Q: The target is a bacterial HicB family antitoxin from a type II toxin-antitoxin system.

Target sequence: MFLAMESKKYVYWQDEEMWLGYLEEFSDYWTQAETEAELKENLVDLYKELTSGQIPNVRRVAELEVL

Starting antibody Fv, numbered sequentially along each chain: VH: QVQLVQSGAEVKKPGASVKVSCKASGYLSSKSKFNWMRQAPGQGLEWMGWIKFEDGETTYADKFQGRVTFTLDTSISTAYMELSRLRSDDTAVYYCARNIGVIIGSLIYWGQGTLVTVSS VL: DVVMTQSPLSLPVTLGQPASISCRSSQSLVRSRRLQYLHWYLQKPGQSPQLLIYLVSNRFSGVPDRFSGSGSGTDFTLKISRVEAEDVGVYYCMQNLNGPITFGQGTKLEIK

This is the structural model for those sequences.
């Protein structure tokens, strides 16, 4: 079974024992976790919520073809 | 844009119980926690605890331990708060709230509030 | 429990003038060098609270840039550079670092 895969850039770091990160498209929305694996899960969850249309004034990034 | 819709106002007598519902619409992360707060007339906000949507894990503020119970109906994305042995000082607006996903430290979605009045 | 103390509790302000609200916590809200778990909410008349500032100084989406937060450790400040009529309501600080979540008493901002 083959599924279409989509990937998104994210920024992450550690601050003491805490993992922190945000999606590059949504740099105002940070998440945290106790492990790197949990951080990635949280970033996927965050992406789904931020792209759901439920939050006012969330901006999206798109590509525009230019000549 | 309504994310959390709570049940309507209730009038109760001392000694009774009240059960407030909080229905989520739209995307609901399995890691979401439904937080419950209350606000007595003319007073500030007081946190009562939370319930985790995925597994029903709960934390109750010490003040309410033994009187409050949080439950879920995951089939309809609804959390419940039941407060027993009501007293007149339990008169308040009760709020549910949750984060966007697991965003650090923020209760972003709030229900509209449910006024519970306890009077003899 | 961490006690959150706001001042002033009543804040009459002339439209277009600055406003400043203090919040002090009974314990440090520092988790780490960059993480202090202090947040600000506004409850407009007849509405539920709404997030303004998280982690001391980060404006939530859609919050005007006339709102700013600052502070460190146990002393925090919310500032409004120019008060507008829509800013009327009760402002709360909140911490979620230690023990139960606790809120300040609230600061009622009114136009005089």
């Amino acid at each position: 079974m083959f599924l279409a895969m989509e990937s998104k850039k994210y920024v992450y770091w550690q601050d003491e024992e805490m993992w922190l990160g945000y999606l590059e498209e949504f740099s105002d929305y940070w998440t945290q976790a106790e492990t790197e694996a949990e951080l990635k899960e949280n970033l996927v969850d965050l992406y789904k919520e931020l792209t759901s249309g439920q939050i006012p004034n969330v901006r999206r990034v798109a590509e525009l073809e230019v000549l | 844009q309504v994310q959390l819709v709570q049940s309507g106002a209730e009038v109760k007598k001392p000694g009774a119980s009240v059960k407030v519902s909080c229905k989520a619409s739209g995307y609901l992360s399995s890691k979401s926690k439904f937080n419950w707060m209350r606000q007595a007339p003319g007073q500030g906000l007081e946190w009562m605890g939370w319930i985790k949507f995925e597994d029903g894990e709960t934390t109750y503020a010490d003040k309410f331990q033994g009187r409050v119970t949080f439950t879920l109906d995951t089939s309809i994305s609804t959390a419940y708060m039941e407060l027993s042995r009501l007293r007149s000082d339990d008169t308040a607006v009760y709020y549910c709230a949750r984060n966007i996903g697991v965003i650090i430290g923020s209760l972003i979605y709030w229900g509209q509030g449910t006024l519970v009045t306890v009077s003899s | 429990d961490v006690v959150m103390t706001q001042s002033p509790l009543s804040l009459p302000v002339t439209l277009g003038q600055p406003a400043s609200i203090s919040c002090r916590s009974s314990q440090s809200l520092v988790r780490s060098r960059r993480l202090q778990y202090l947040h600000w909410y506004l409850q407009k008349p007849g509405q539920s609270p709404q997030l303004l500032i998280y982690l001391v100084s980060n404006r939530f989406s859609g919050v005007p840039d006339r709102f700013s937060g600052s502070g460190s450790g146990t002393d925090f400040t919310l500032k409004i550079s120019r008060v507008e009529a829509e800013d009327v309501g009760v402002y709360y600080c909140m911490q979620n670092l230690n023990g139960p979540i606790t809120f300040g008493q609230g600061t009622k901002l009114e136009i005089k």

A: Every structure and every effect of a sequence change discussed here comes from prediction, not measurement.

Q: With H: and L: marking the antibody's heavy and light chains, and target residues unprefixed, what does H:isoleucine 104 to threonine do?

A: H:Ile104 lies against the target's Trp30, Thr31 and Gln32, pairing backbones with Trp30. The mutant ranks about level with the starting design, which remains the baseline. Threonine keeps the pairing and hydrogen-bonds to Gln32, perhaps offsetting its reduced packing.

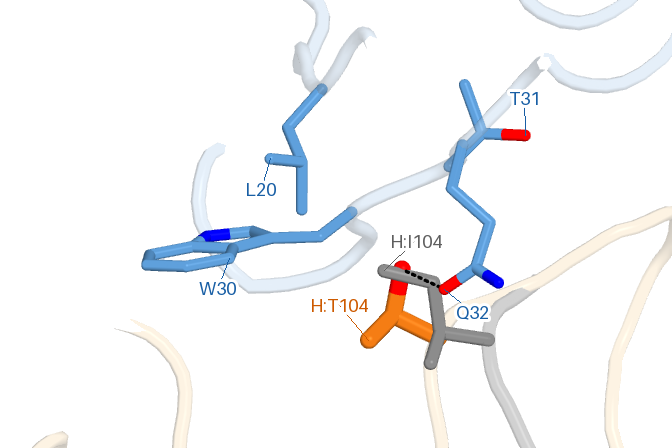
H:isoleucine 104 to threonine, with the old side chain gray, the new one orange, and target residues including Trp30 and Gln32 blue. The close-ups each come from a single predicted structure, whose polar contacts are dashed; the text follows the consensus of the predictions, so the two can differ.

Q: What about L:serine 32 to aspartate?

A: L:Ser32, in CDR-L1, hydrogen-bonds to Asp15 and touches Glu16. Predicted binding is essentially unchanged, so serine stays. Aspartate touches both residues without that bond, and its negative charge near Glu16 carries no evident net cost.

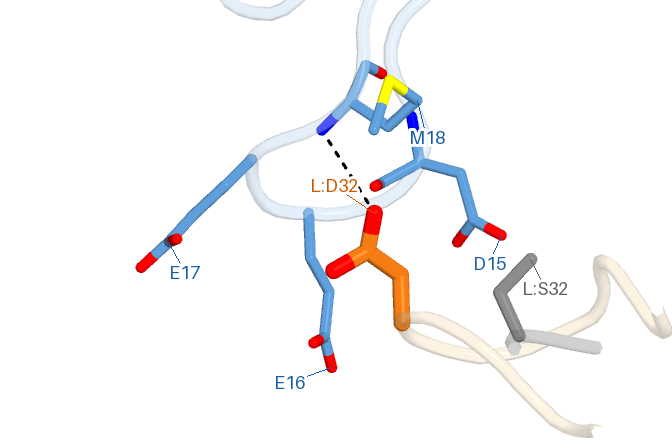
L:serine 32 to aspartate, beside target Asp15 and Glu16.

Q: And H:valine 102 to isoleucine with L:tyrosine 37 to serine?

A: H:Val102, in CDR-H3, touches Asn42 and bonds to Thr31 through its backbone, while L:Tyr37 hydrogen-bonds to Gln32. The pair scores below the baseline. No reliable arrangement of the complex emerges, so crowding or a lost bond can only be guessed at.

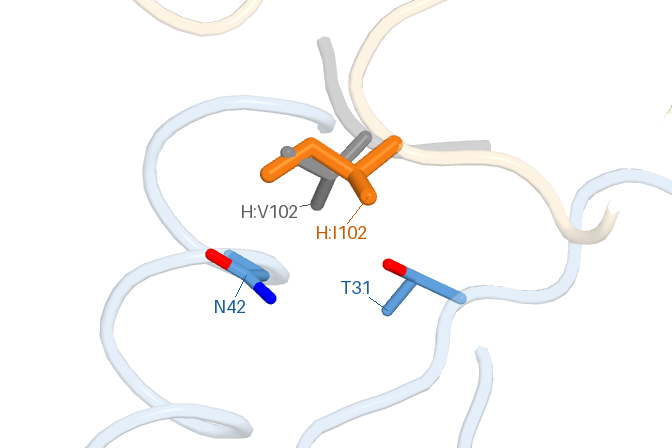
H:valine 102 to isoleucine, with target Thr31 and Asn42.

Q: How do H:isoleucine 100 to serine and L:arginine 34 to leucine fare?

A: H:Ile100 rests against Glu49 and Ile55, and L:Arg34 only grazes Asp15. This mutant is predicted to improve binding and becomes the baseline. Serine hydrogen-bonds to Glu49, although H:Arg98 loses its salt bridge there. Leucine settles against Trp13, Asp15 and Leu20, with a backbone bond to Asp15. A hydroxyl suits a carboxylate and leucine suits a largely nonpolar patch, so either change could be responsible.

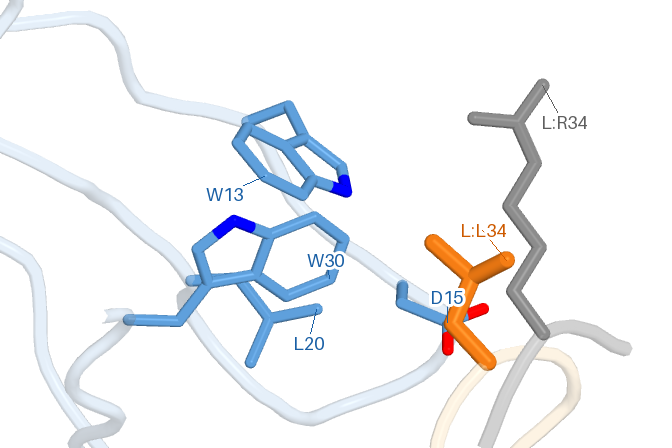
L:arginine 34 to leucine, among target Trp13, Asp15 and Leu20.

Q: What follows from H:tyrosine 27 to asparagine plus H:serine 100 to asparagine?

A: H:Tyr27, in CDR-H1, hydrogen-bonds to Asp45 and lies along Lys48 and Glu49 on a target helix; H:Ser100 bonds to Glu49. The combination ranks worse. H:Asn27 hardly reaches the target, and H:Asn100 meets Glu49 without bonding. Both losses plausibly loosen the hold on that helix.

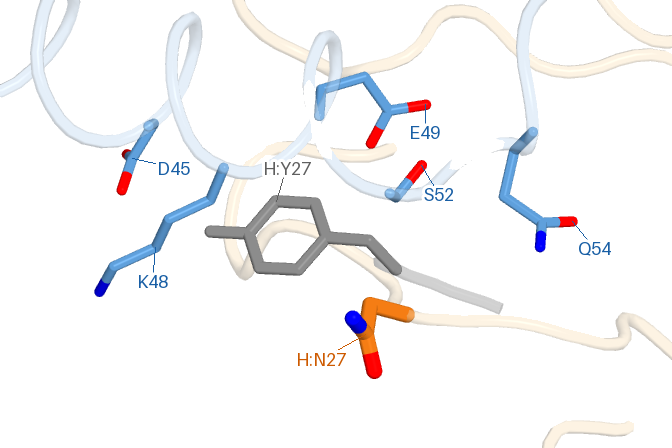
H:tyrosine 27 to asparagine, near target Asp45, Lys48 and Glu49.

Q: And H:tyrosine 27 to serine with L:leucine 34 to isoleucine?

A: The tyrosine covers that helix, and the leucine contacts Trp13, Asp15 and Leu20. Together the changes are computed to be unfavorable. Isoleucine keeps leucine's contacts, whereas serine retains only a backbone bond to Gln54. The missing ring is the likelier cause, though it is not isolated.

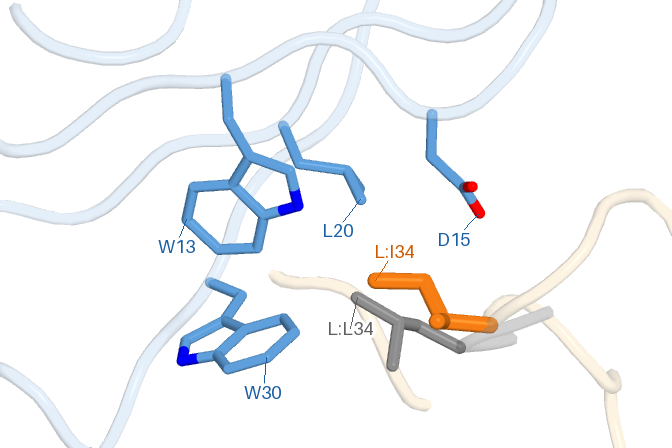
L:leucine 34 to isoleucine, with target Trp13, Asp15 and Leu20.

Q: What about H:valine 102 to methionine and L:arginine 31 to phenylalanine?

A: H:Val102 now touches Asn42, Asp45 and Leu46, and L:Arg31 touches Met18. The mutant scores below the baseline. Phenylalanine still meets Met18, but methionine lies against Tyr29 and Leu46, and H:Ile104 loses its backbone pairing with Trp30. The longer side chain may displace CDR-H3.

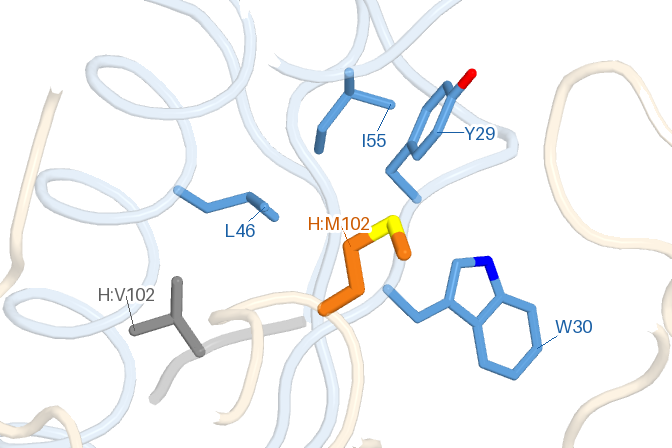
H:valine 102 to methionine near target Tyr29 and Leu46, with the old binder overlaid on the new pose.

Q: How about H:serine 100 to threonine with L:leucine 35 to asparagine?

A: The serine bonds to Glu49, and L:Leu35 sits against Leu20. This pair ranks far worse. The modelled complex is too uncertain to give contacts. A polar amide may suit Leu20 poorly, but threonine could also contribute.

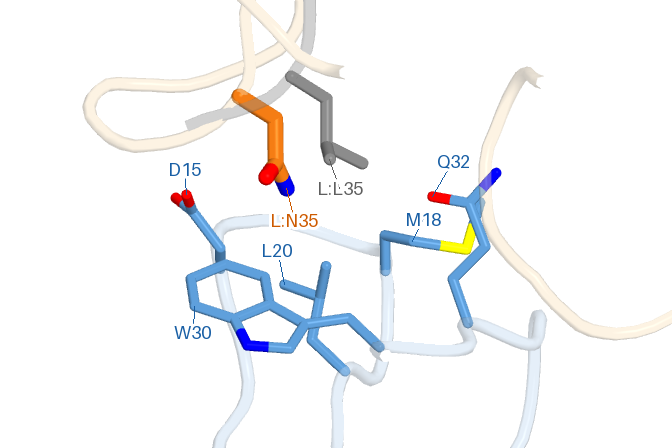
L:leucine 35 to asparagine, near target Met18 and Leu20.

Q: What do L:serine 32 to asparagine and L:leucine 34 to lysine do?

A: Both original residues bond to Asp15, and the leucine also covers Trp13 and Leu20. The changes are predicted to destabilize the complex greatly. No dependable placement is found. Lysine's charge may be unwelcome on the nonpolar patch, but its effect cannot be separated from asparagine's.

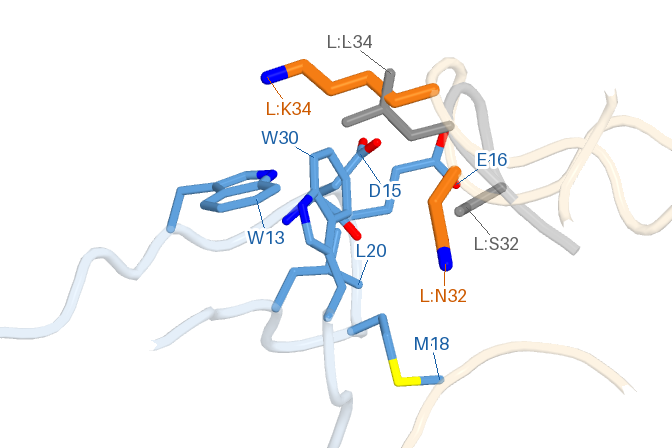
L:leucine 34 to lysine and L:serine 32 to asparagine, with target Trp13, Asp15 and Leu20.

Q: And H:valine 102 to alanine with L:asparagine 58 to arginine?

A: The valine contacts Thr31, Asn42, Asp45 and Leu46, while L:Asn58, in CDR-L2, has no consistent partner. The mutant scores above the baseline and replaces it. Alanine keeps valine's contacts with less bulk, and arginine reaches Trp30 and hydrogen-bonds to the backbone of Asp28. The added reach, an easier fit for CDR-H3, or both may help.

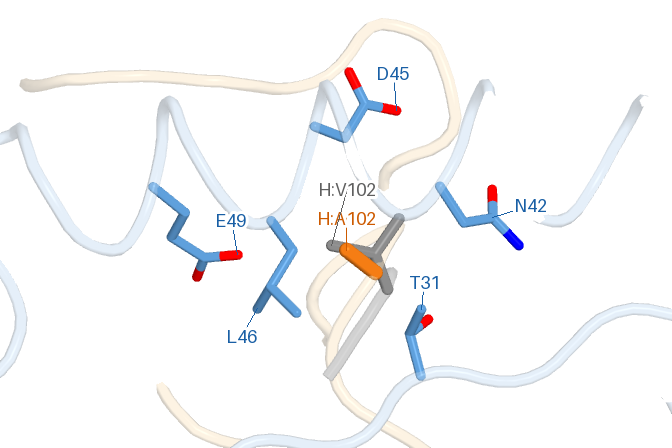
H:valine 102 to alanine, among target Thr31, Asn42, Asp45 and Leu46.

Q: What does H:isoleucine 103 to tyrosine do?

A: H:Ile103 touches Leu46. The change is predicted to stabilize the complex and is carried forward. Tyrosine lies against Tyr29 and Ile55 instead, while the backbones of H:Gly101 and H:Ala102 bond to Glu49, the alanine leaving Thr31, Asp45 and Leu46. The ring probably spans this nonpolar surface better and reseats the loop.

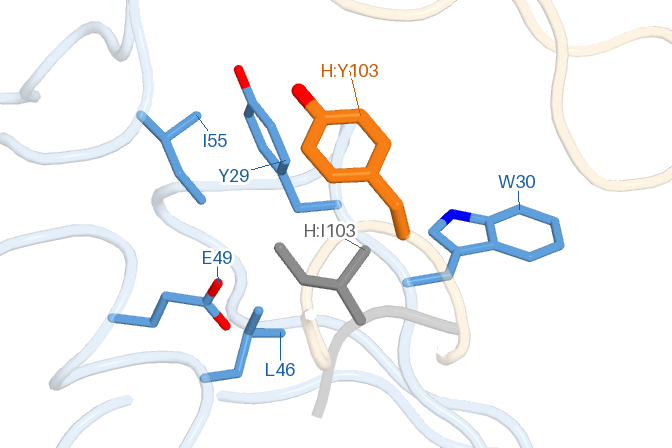
H:isoleucine 103 to tyrosine, with target Tyr29, Leu46 and Ile55.

Q: How do L:leucine 34 to valine and L:tyrosine 37 to threonine fare?

A: The leucine covers Trp13, Asp15 and Leu20, and the tyrosine bonds to Gln32. The pair is predicted to impair binding. Valine keeps only the backbone bond to Asp15, and threonine makes no lasting contact, so both seem too short.

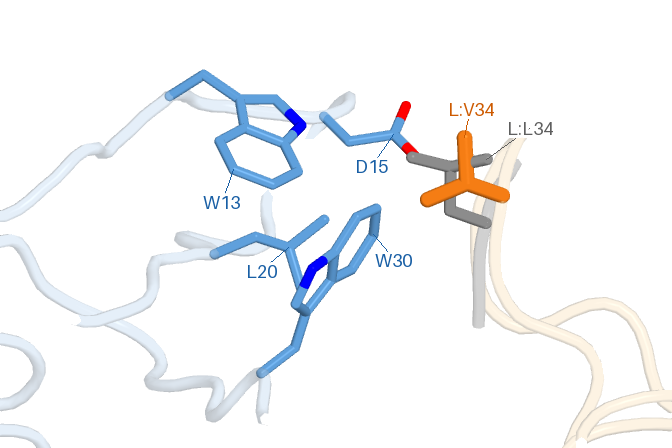
L:leucine 34 to valine, near target Trp13, Asp15 and Leu20.

Q: What about L:serine 32 to asparagine alone?

A: The serine now nestles against Asp15, Glu16 and Met18, bonding to Asp15. The mutant scores far below the baseline. Asparagine merely touches Asp15, and neighboring L:Arg33 loses its backbone bond to Glu16. The loop may now depend on the hydroxyl, but aspartate's neutral result in the starting design means the lost Asp15 bond is not a full explanation.

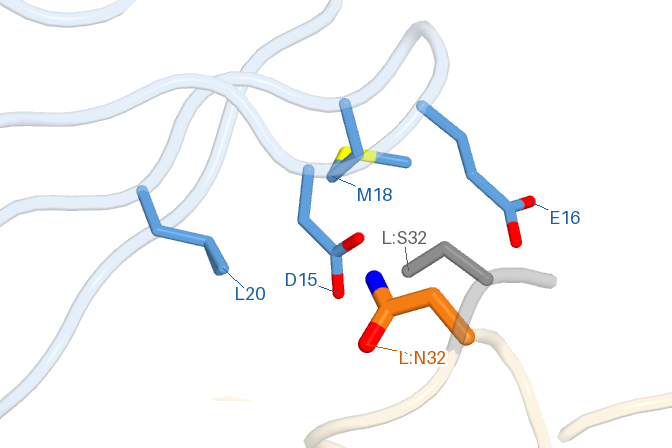
L:serine 32 to asparagine, beside target Asp15, Glu16 and Met18.

Q: And H:isoleucine 104 to methionine with L:serine 32 to threonine?

A: The isoleucine lies along Trp30, Thr31 and Gln32, and the serine bonds to Asp15. The ranking hardly moves, and neither change is kept. Methionine covers the same stretch, adding a backbone bond to Gln32. Threonine preserves serine's contacts, presumably because it also has a hydroxyl.

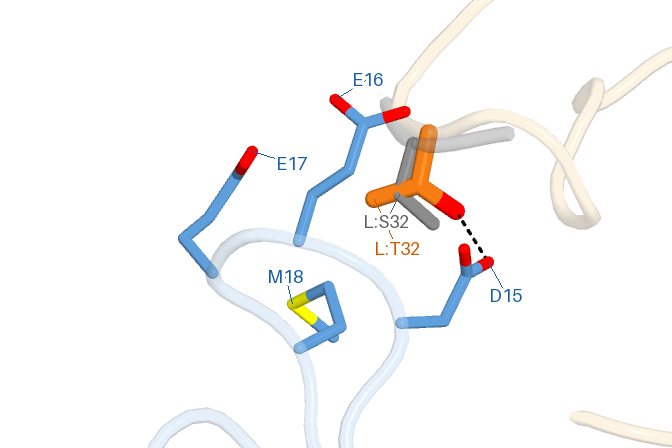
L:serine 32 to threonine, with target Asp15, Glu16 and Met18.

Q: What happens with H:lysine 31 to glutamate?

A: H:Lys31 forms a salt bridge with Glu41 and a hydrogen bond with Asn42. The reversal is computed to be unfavorable. Glutamate finds no stable partner, and H:Ser29 loses its bond to Asp45. This acidic helix likely repels another negative charge.

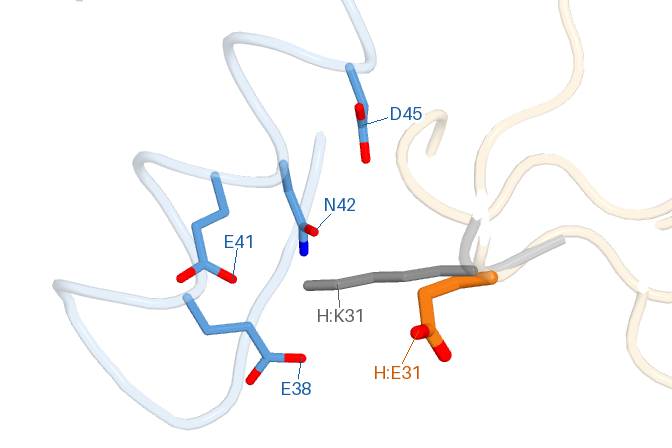
H:lysine 31 to glutamate, near target Glu38, Glu41 and Asn42.

Q: How about H:tyrosine 109 to phenylalanine with L:arginine 33 to serine?

A: H:Tyr109 bonds to Glu49 and Gln54 and touches Ile55; L:Arg33 forms a salt bridge with Asp15. The mutant ranks worse. Lacking the hydroxyl, phenylalanine only rests against Gln54, while serine replaces the salt bridge with a hydrogen bond. Either loss could matter.

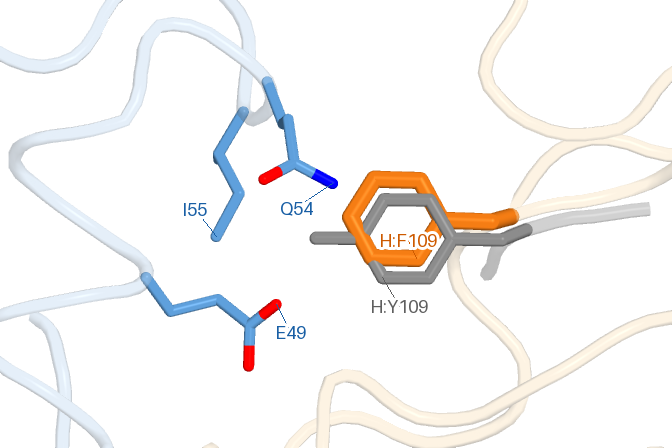
H:tyrosine 109 to phenylalanine, with target Glu49, Gln54 and Ile55.

Q: And H:tyrosine 103 to valine with H:tyrosine 109 to histidine?

A: Both rings touch Ile55, with H:Tyr103 also meeting Tyr29 and H:Tyr109 bonding to Glu49 and Gln54. The changes are predicted to impair binding. Valine makes no consistent contact and histidine only touches Gln54, suggesting that neither has tyrosine's reach.

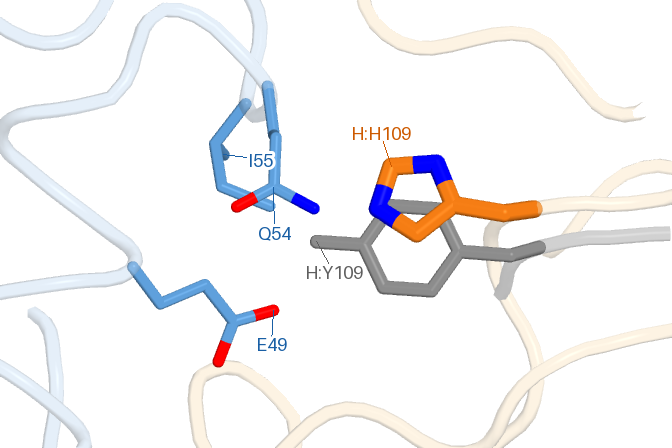
H:tyrosine 109 to histidine, beside target Glu49, Gln54 and Ile55.

Q: What about H:glycine 26 to glutamine with H:serine 100 to lysine?

A: H:Gly26 just brushes Gln54, and the serine bonds to Glu49. This mutant scores below the baseline. Glutamine finds no partner, and lysine touches Glu49 without forming a salt bridge. H:Gly101 and H:Ala102 lose their backbone bonds to Glu49, so lysine may disturb the loop's fit despite its complementary charge.

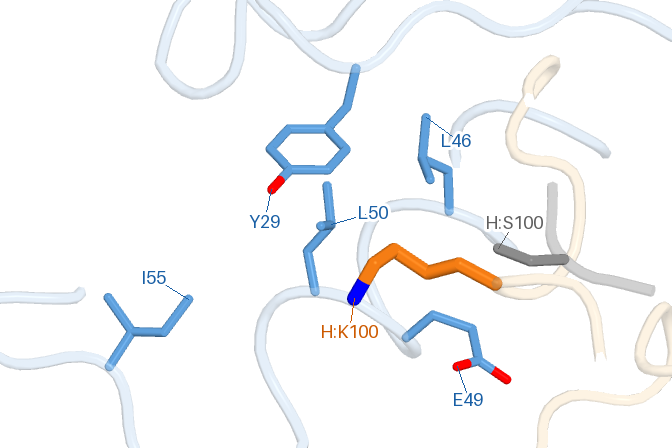
H:serine 100 to lysine, among target Tyr29, Glu49 and Ile55.

Q: Which design ranks best overall?

A: It combines H:isoleucine 100 to serine, H:valine 102 to alanine, H:isoleucine 103 to tyrosine, L:arginine 34 to leucine and L:asparagine 58 to arginine. It ranks far better than the start, with moderate confidence in its predicted interface.

Final sequence: VH: QVQLVQSGAEVKKPGASVKVSCKASGYLSSKSKFNWMRQAPGQGLEWMGWIKFEDGETTYADKFQGRVTFTLDTSISTAYMELSRLRSDDTAVYYCARNSGAYIGSLIYWGQGTLVTVSS VL: DVVMTQSPLSLPVTLGQPASISCRSSQSLVRSRLLQYLHWYLQKPGQSPQLLIYLVSRRFSGVPDRFSGSGSGTDFTLKISRVEAEDVGVYYCMQNLNGPITFGQGTKLEIK

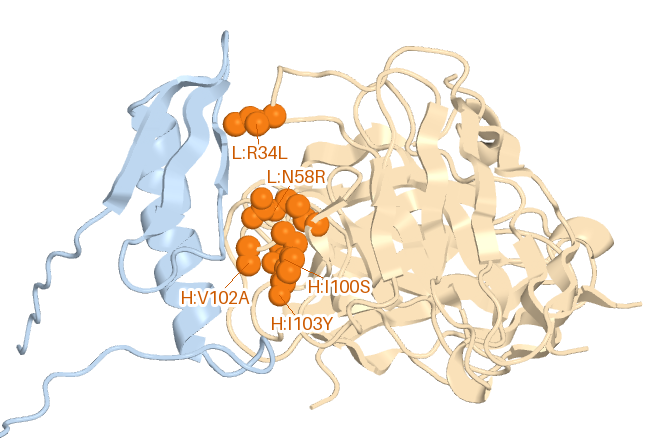
The whole final complex, with the target pale blue, the binder pale orange and side chains that differ from the start as orange spheres.

Q: What does this target want from a binder?

A: Along the acidic helix, the predictions favor a positive charge at H:Lys31 and a hydrogen-bonding ring at H:Tyr27. Around Glu49 they favor small residues, H:Ser100 and H:Ala102, plus the hydroxyl of H:Tyr109, while aromatic H:Tyr103 covers Tyr29 and Ile55. H:Ile104 appears more tolerant of substitution.

In the light chain, they favor a small hydroxyl residue like L:Ser32 beside Asp15, nonpolar L:Leu34 and L:Leu35 around Leu20, and enough reach at L:Tyr37 and L:Arg58 to meet Gln32 and Trp30.

They disfavor glutamate in place of H:Lys31, asparagine in place of L:Ser32, bulky replacements for H:Ala102, and shortening the contacting tyrosines or leucines. Many of these preferences rest on paired changes, so the clearest evidence is for H:Lys31, H:Tyr103 and L:Ser32.